Antibody variants against a peptidase S24-like protein

The target was a peptidase S24-like protein from Eubacteriales.

Target sequence: MRNTSLEEELRSGKTCVSTTVGDSMEPMLRNRKDTIIIEPVHGRLKRYDLPLYRRPDGKYVLHRILHVKKNGYVICGDNRWWKENVPDEWIVGVVTEFYRGEEHIYITDRKYRLYVHLWCDFFWIRVLILRVKHILQRIKKK

Starting Fv, numbered sequentially along each chain: VH: QVQLVQSGAEVKKPGSSVKVSCKASGGTFSSADIHWVRQAPGQGLEWIGRINVSDGETNYNQKFKGRATITADKSTSTAYMELSSLRSEDTAVYYCARLLGPGLRIFGYWGQGTLVTVSS VL: QIQLTQSPSSLSASVGDRVTITCSASSSVYSVYWYQQKPGKAPKAWIYYTDNLVSGVPSRFSGSGSGTDYTLTISSLQPEDFATYYCQQKYVPLVTFGGGTKVEIK

The predicted pose of the binder on its target:
């Protein structure tokens, strides 16, 4: 997703509503189907948080924190296996609630937390699943 | 449009329980976020909790944790709030409420309120 | 828990007066939301995201603020504006209301 007005609103302390673009946060957040609610950031983020950040090339990315570091984070999309080091300065906002279709989900919901812990805590299993899925999709491509 | 109709006024004795209903119409109930708010006579608004009707997830104001139970019945499009171990200070009008729209975070639709009086 | 303190708790004003109501949070919040409530009735949504008027709210109402300090202002008070005004905040999953400000006719 991209929106310089969204970053301006977040930096002014306002909550923003946006639609997800791309498949990097599937299966939890679906490409062009789901609505996210992004809040301004107050202080440092935690493991499992879903920040919106801007890379130096101007692209906005919504990926999940796997580890908190001294001056940044290790971040990865839910539908990815490659990790990225993201400094605090790139962080623009954080997701606190979203809609999967019409279903309204808080990041504090137990079912959501279960998904996040399983998918992040067993990261090597995720990598295996995603690589097998990728290979099978190439074989079944018809 | 969205309408919320609540059950009638109740008079209860201390130590008992009350269960207030909130029937929704004019919107999608199965994915609704239903909140409960009370107001004691001459006092301000106090949030009790909410339920995500789609999966039954609940969140409560810590003040009411252990005494309040919020539930929903999709088949009748009705949400419920049950408050146990009633005390005189639980005398209040109890409202159910829904958000005005996605991401707006303000309650735009309110039930008419249910007066619960707790007296010996 | 974030507490919201509204001041004044009540005020008396005349038609045409400029009225300002404050809402202070115990710690920084993202935005506040305002409700108007008349006696015997449920609250009505009034202002969302600090400064956006709900559809149908007269333009004499405005909201402002950031961090811990927020205000609701009525530029020229009208007879129908005599009511109690509540602020609210949401810090997922919790919702908190202020204590209210009653605006009375002088």
């Amino acid at each position: 997703m991209r929106n310089t007005s969204l970053e301006e609103e977040l930096r002014s302390g306002k909550t923003c509503v946006s639609t997800t673009v791309g498949d990097s946060m599937e299966p939890m957040l679906r490409n062009r189907k789901d609505t996210i609610i992004i809040e301004p950031v107050h202080g440092r983020l935690k493991r499992y948080d879903l920040p919106l950040y801007r890379r130096p090339d101007g692209k906005y990315v919504l990926h999940r924190i796997l580890h908190v570091k001294k001056n940044g984070y290790v971040i990865c999309g839910d539908n990815r296996w490659w990790k990225e080091n993201v400094p605090d300065e790139w962080i623009v906002g954080v997701v606190t609630e979203f809609y999967r279709g019409e279903e309204h989900i808080y990041i504090t919901d137990r079912k959501y937390r279960l998904y996040v812990h399983l998918w992040c805590d067993f990261f090597w299993i995720r990598v295996l699943i995603l690589r097998v899925k990728h290979i099978l999709q190439r074989i079944k491509k018809k | 449009q969205v309408q919320l109709v609540q059950s009638g006024a109740e008079v209860k004795k201390p130590g008992s329980s009350v269960k207030v209903s909130c029937k929704a119409s004019g919107g999608t109930f199965s994915s609704a976020d239903i909140h409960w708010v009370r107001q004691a006579p001459g006092q301000g608004l106090e949030w009790i909790g909410r339920i995500n009707v789609s999966d039954g997830e609940t969140n409560y104001n810590q003040k009411f944790k252990g005494r309040a139970t919020i539930t929903a019945d999709k088949s009748t499009s009705t949400a419920y709030m049950e408050l146990s171990s009633l005390r005189s200070e639980d005398t209040a009008v109890y409202y159910c409420a829904r958000l005005l729209g996605p991401g707006l975070r303000i309650f735009g639709y309110w039930g008419q309120g249910t007066l619960v009086t707790v007296s010996s | 828990q974030i507490q919201l303190t509204q001041s004044p708790s009540s005020l008396s004003a005349s038609v045409g007066d400029r009225v300002t109501i404050t809402c202070s949070a115990s710690s920084s919040v993202y935005s506040v939301y305002w409700y108007q409530q008349k006696p015997g009735k449920a609250p009505k949504a009034w202002i969302y995201y600090t400064d956006n008027l709900v559809s149908g709210v007269p333009s004499r109402f405005s909201g402002s603020g950031s961090g811990t300090d927020y205000t609701l202002t009525i530029s020229s008070l009208q007879p129908e504006d005599f009511a109690t005004y509540y602020c609210q905040q949401k810090y997922v999953p919790l919702v908190t209301f202020g204590g209210g400000t009653k605006v009375e006719i002088k």

All structures and effects on binding described here were computed rather than measured.

(1) The first design combined heavy-chain D55Q with light-chain V92Y. D55 had rested against target K111, near the like charges of E103 and D109, while V92 lay on target E97 and Y106. The pair was predicted to destabilize the complex and was dropped. No reliable binding pose emerged, leaving each mutation's part unclear.

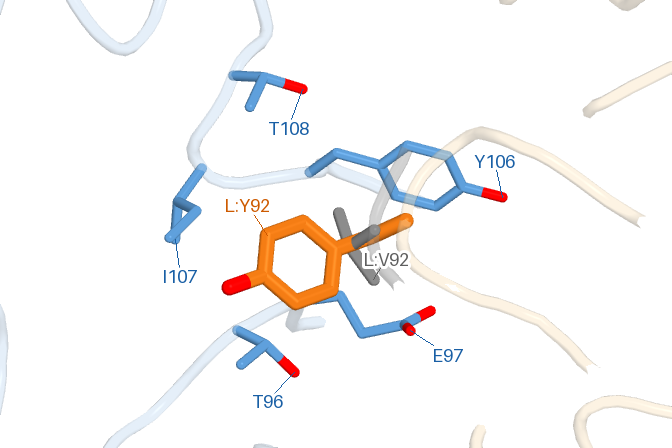
Light-chain V92Y beside target E97 and Y106, with the old side chain gray, the new one orange and target residues blue. Only one of the repeated predictions is pictured each time, with dashes for its possible hydrogen bonds; the text counts only contacts that most of the models share.

(2) Heavy-chain G103M added a side chain in CDR-H3, where the glycine had just grazed target V17, I37 and Y99. The modelled antibody became a far looser partner, and glycine stayed. The complex could not be placed with confidence; perhaps methionine lacked room, or the loop needed glycine's backbone freedom.

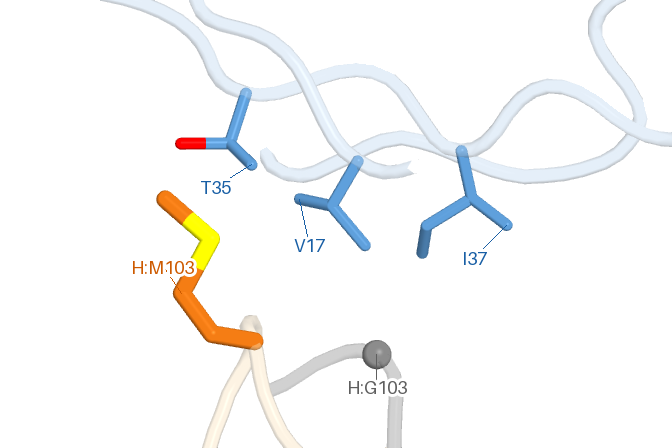
Heavy-chain G103M with target V17, T35 and I37.

(3) Light-chain S31W replaced a CDR-L1 serine that had brushed target G13. Following this mutation, the antibody was expected to bind much less tightly, so serine was retained. Without a dependable pose, I could only suspect that the indole was too large for this spot.

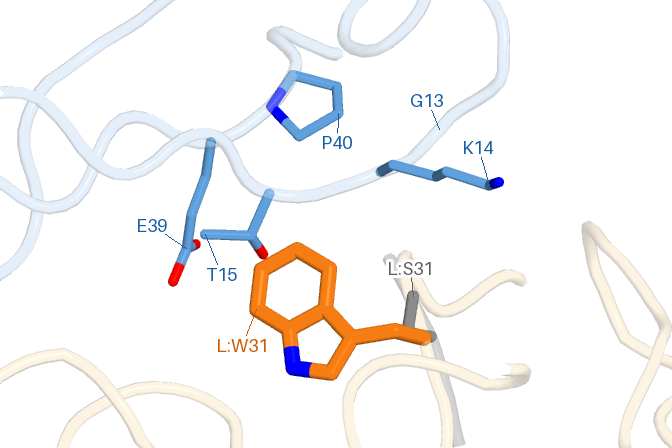
Light-chain S31W near target G13, K14 and T15.

(4) Light-chain V92Y was next made alone, changing the CDR-L3 valine that sat against target E97 and Y106. The predicted outcome was a greatly destabilized complex, and the start remained the best design so far. The pose was uncertain, but a ring may have crowded a site suited to valine. The milder loss in design 1 hinted that heavy-chain D55Q had offset some damage.

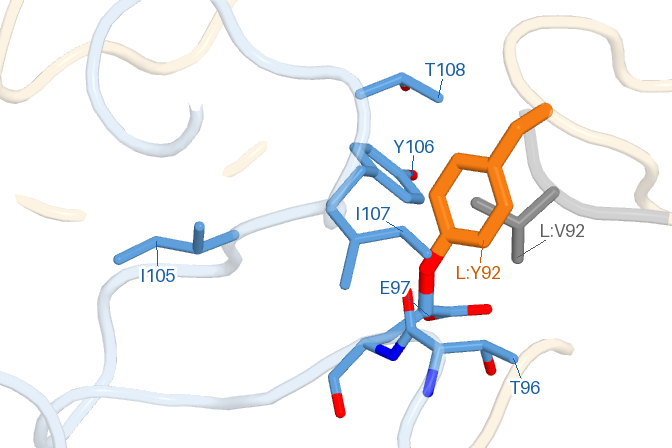
Light-chain V92Y among target T96, E97, Y106 and T108.

(5) Heavy-chain D55Q and E57R removed two CDR-H2 acids lying near target D109. D55 had touched target K111, while E57 leaned on target D109 and R110 and hydrogen-bonded to the backbone of R110 and K111. Together they made a much looser predicted partner and were discarded. No trustworthy pose was found, though losing the backbone bonds, or bringing arginine near those basic residues, could have outweighed any relief of repulsion.

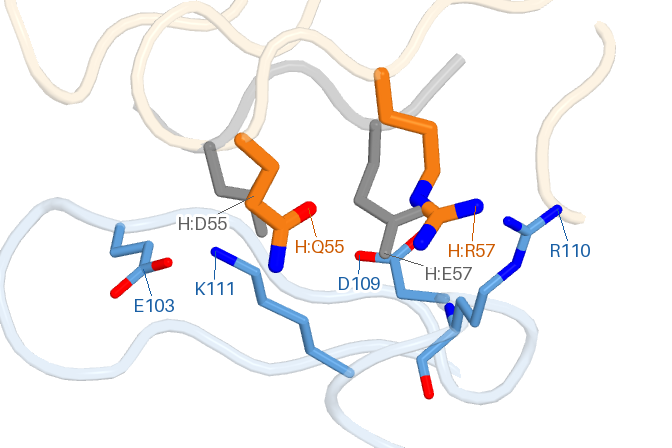
Heavy-chain D55Q and E57R with target E103, D109, R110 and K111.

(6) Heavy-chain H35V changed a CDR-H1 histidine in glancing contact with target Y106. With it, the antibody was predicted to bind more tightly, and this became the best design so far. Valine made no persistent contact with the target, so the contacts did not explain the gain.

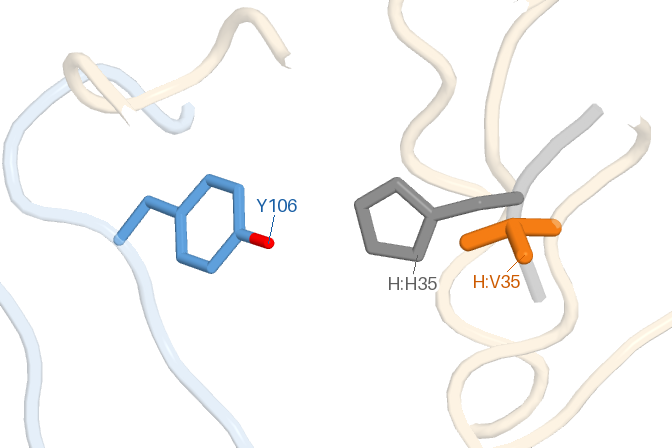
Heavy-chain H35V and target Y106.

(7) On that background came heavy-chain N52K and S54K. N52 had hydrogen-bonded to the backbone of target H104, and S54 to target E103. The pair stabilized the modelled complex and was carried forward. Both lysines lay against target E103 and formed salt bridges with it, and K52 also paired with target D109. Positive charge probably suited this acidic patch, although the design did not separate the two mutations.

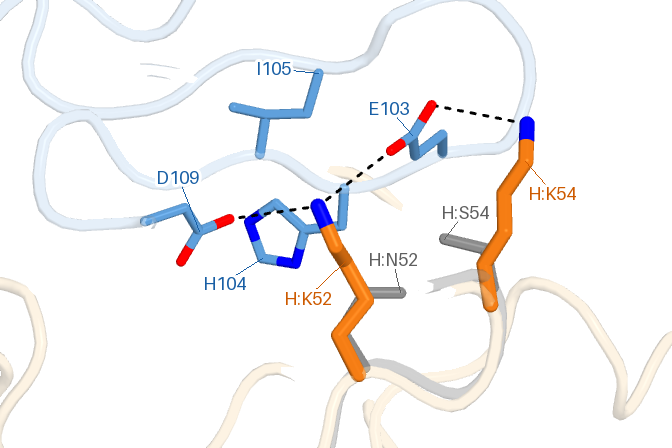
Heavy-chain N52K and S54K with target E103, H104 and D109.

(8) Heavy-chain P102V was paired with light-chain V92G. The proline had rested on target Y99, and the valine, in the current model, on target T96 and Y106. The antibody was computed to be an essentially unchanged partner, and neither mutation was kept. V102 reached target T35 as well as Y99, whereas G92 only skimmed target E97 and Y106. Heavy-chain D33 also moved its hydrogen bond from target H104 to Y106. Gains and losses may have cancelled.

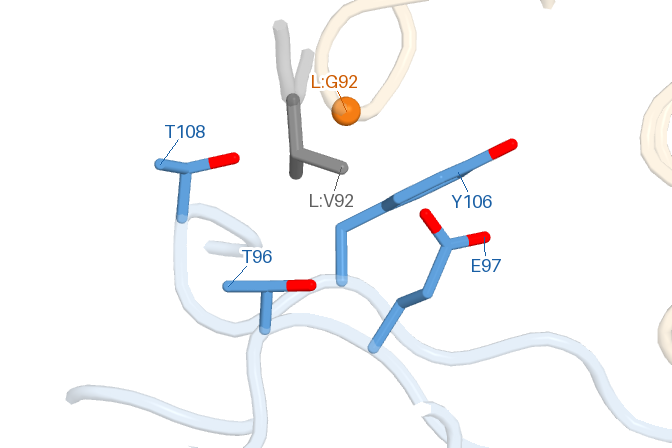
Light-chain V92G with target T96, E97 and Y106.

(9) Light-chain Y30S removed a CDR-L1 ring that had covered target E39, P40 and H42 and hydrogen-bonded to the P40 backbone. Following the mutation, tighter binding was predicted, making this the best design so far. Serine nestled against target K14, T15 and P40 and hydrogen-bonded to T15 and E39. A short side chain apparently placed its hydroxyl better among these polar groups.

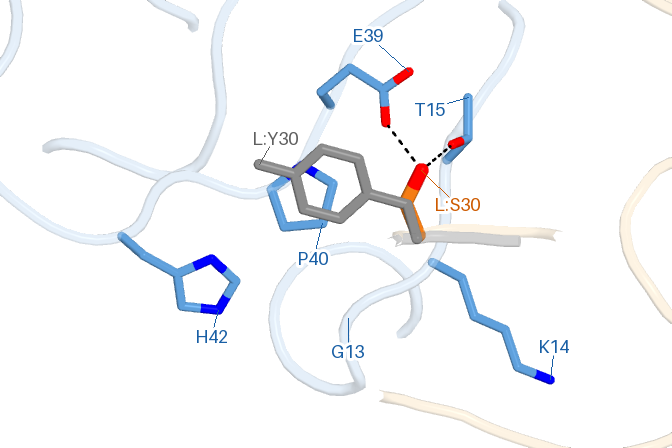
Light-chain Y30S with target K14, T15, E39, P40 and H42.

(10) Light-chain V92W enlarged the valine, which now touched target T96, E97 and Y106. The outcome was a less stable predicted complex, so valine stayed. Tryptophan kept target T96 and Y106 and reached I107 and T108, but left E97. Light-chain P93 lost target T108, light-chain S30 lost target P40, and heavy-chain R105 lost its hydrogen bond to target T96. The added bulk seemed to unsettle surrounding contacts.

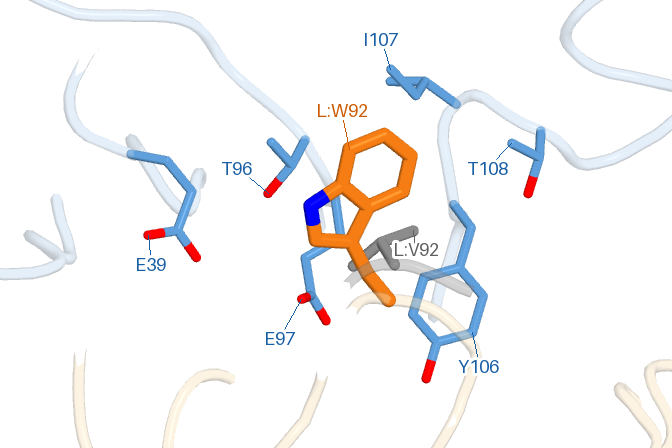
Light-chain V92W with target T96, E97, Y106, I107 and T108.

(11) Heavy-chain G101P came with light-chain V92T. The glycine had lightly touched target Y99, and the valine lay on target T96, E97 and Y106. Together they gave a looser partner in the prediction and were set aside. Threonine stayed on target Y106 and hydrogen-bonded to E97 and the T96 backbone. Proline made no lasting contact, and heavy-chain G103 lost its backbone bond to target Y99. Stiffening CDR-H3 may have cost more than threonine offered, but neither mutation was tested alone.

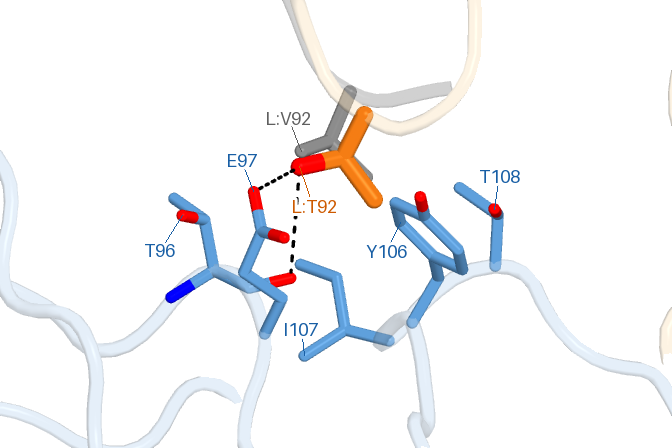
Light-chain V92T with target T96, E97 and Y106.

(12) Heavy-chain L99R introduced a charge where leucine had scarcely reached target Y99 and H104. Afterwards the antibody was expected to bind less tightly, and leucine was retained. Arginine lay against target Y99 but formed no salt bridge, so it may have shed water without compensation.

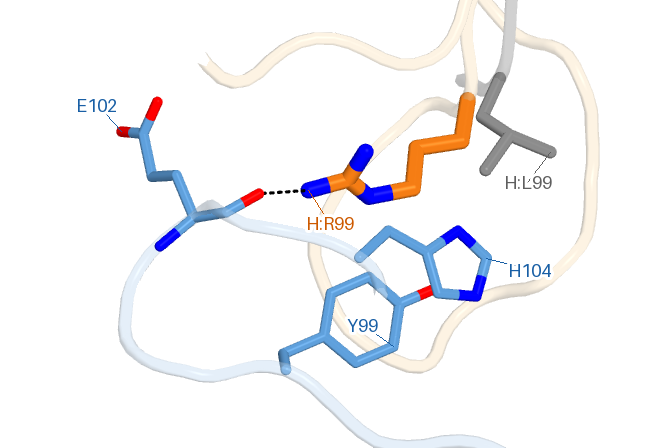
Heavy-chain L99R with target Y99, E102 and H104.

(13) Heavy-chain E57Y replaced the glutamate that held the backbone of target R110 and K111. It strongly destabilized the modelled complex and was rejected. Tyrosine still touched target D109 and R110, but hydrogen-bonded to the T108 backbone instead, and light-chain K90 lost its salt bridge to target E97. Taken with design 5, this suggested that glutamate's backbone bonds were worth the nearby like charge.

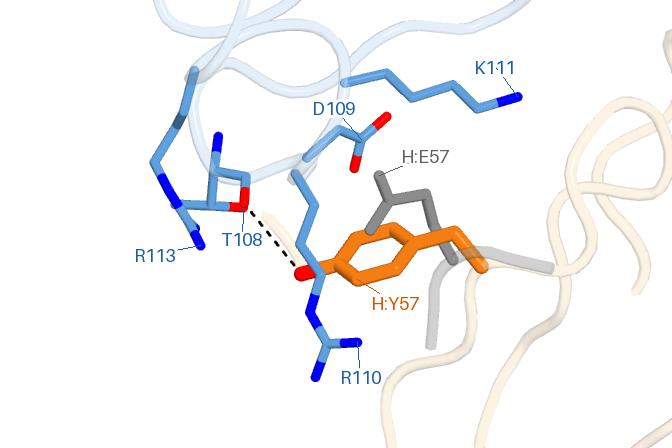
Heavy-chain E57Y with target T108, D109, R110 and K111.

(14) Heavy-chain K54S and R105S removed two positive charges. K54 had paired with target E103, while R105 formed salt bridges with target E39 and E97 and a hydrogen bond with T96. The predicted result was about as tight a partner as before, and the best design so far stood. S54 hydrogen-bonded to target E103, and S105 to target E97 and Y99, perhaps making up for the lost salt bridges. This hinted that K52 mattered more in design 7, without proving it.

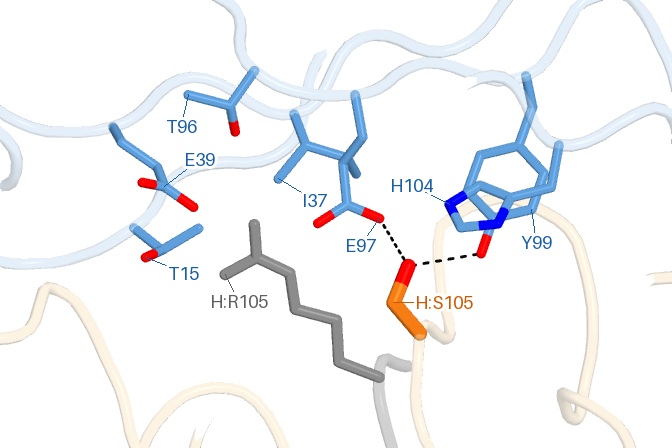
Heavy-chain R105S with target E39, T96, E97 and Y99.

(15) Heavy-chain D33Y was combined with light-chain V29T. D33 had rested on and hydrogen-bonded to target H104, while V29 made marginal contact with target G13. Following these mutations, predicted binding was far weaker, and neither was kept. Tyrosine lay on target H104 and Y106 and hydrogen-bonded to D109; threonine had no consistent contact. Heavy-chain R50 lost target Y106, and heavy-chain E57 and R105 lost bonds to target K111 and T96, respectively. The ring may have displaced its neighbours, though V29T could have contributed.

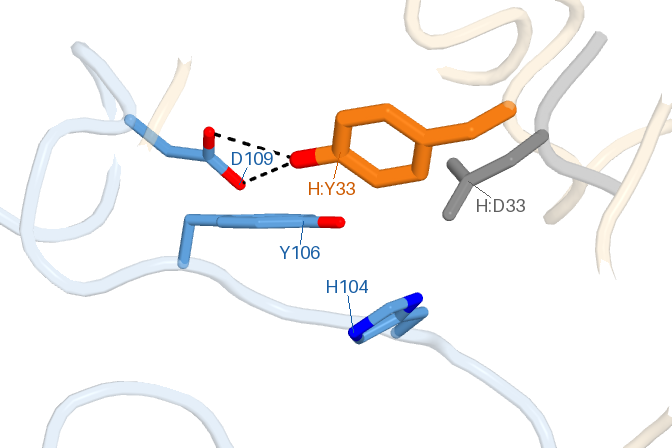
Heavy-chain D33Y with target H104, Y106 and D109.

The best overall was design 9, carrying heavy-chain H35V, N52K and S54K with light-chain Y30S. It was predicted to bind far better than the start, with moderate confidence in the modelled interface.

Final sequence: VH: QVQLVQSGAEVKKPGSSVKVSCKASGGTFSSADIVWVRQAPGQGLEWIGRIKVKDGETNYNQKFKGRATITADKSTSTAYMELSSLRSEDTAVYYCARLLGPGLRIFGYWGQGTLVTVSS VL: QIQLTQSPSSLSASVGDRVTITCSASSSVSSVYWYQQKPGKAPKAWIYYTDNLVSGVPSRFSGSGSGTDYTLTISSLQPEDFATYYCQQKYVPLVTFGGGTKVEIK

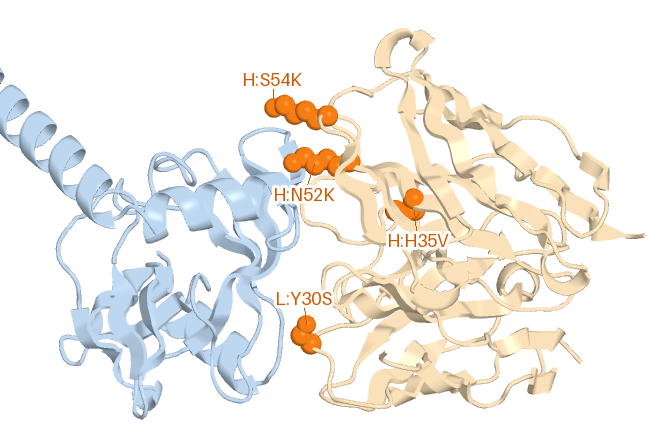
The final complex, with the target pale blue, the antibody pale orange and side chains that differ from the start as orange spheres.

The predictions favored positive charge facing target E103 and D109, supplied by heavy-chain R50, K52 and, less certainly, K54. They also favored heavy-chain E57 against the target backbone at R110 and K111, and a small hydroxyl side chain at light-chain 30 beside target T15 and E39. Light-chain K90, V92 and P93 gathered around target Y106, and heavy-chain D33 held target H104. Valine was preferred to histidine at heavy-chain 35 for no evident reason. At heavy-chain 105, facing target E97, arginine served, and serine was tolerated alongside K54S.

Above all, the predictions disfavored added bulk at light-chain 31 and 92 and heavy-chain 57 and 103, along with arginine at heavy-chain 99. Tyrosine at heavy-chain 33 and proline at heavy-chain 101 were also suspect, though each was seen only in combination. New contacts tended to bring no predicted benefit when established ones around them gave way.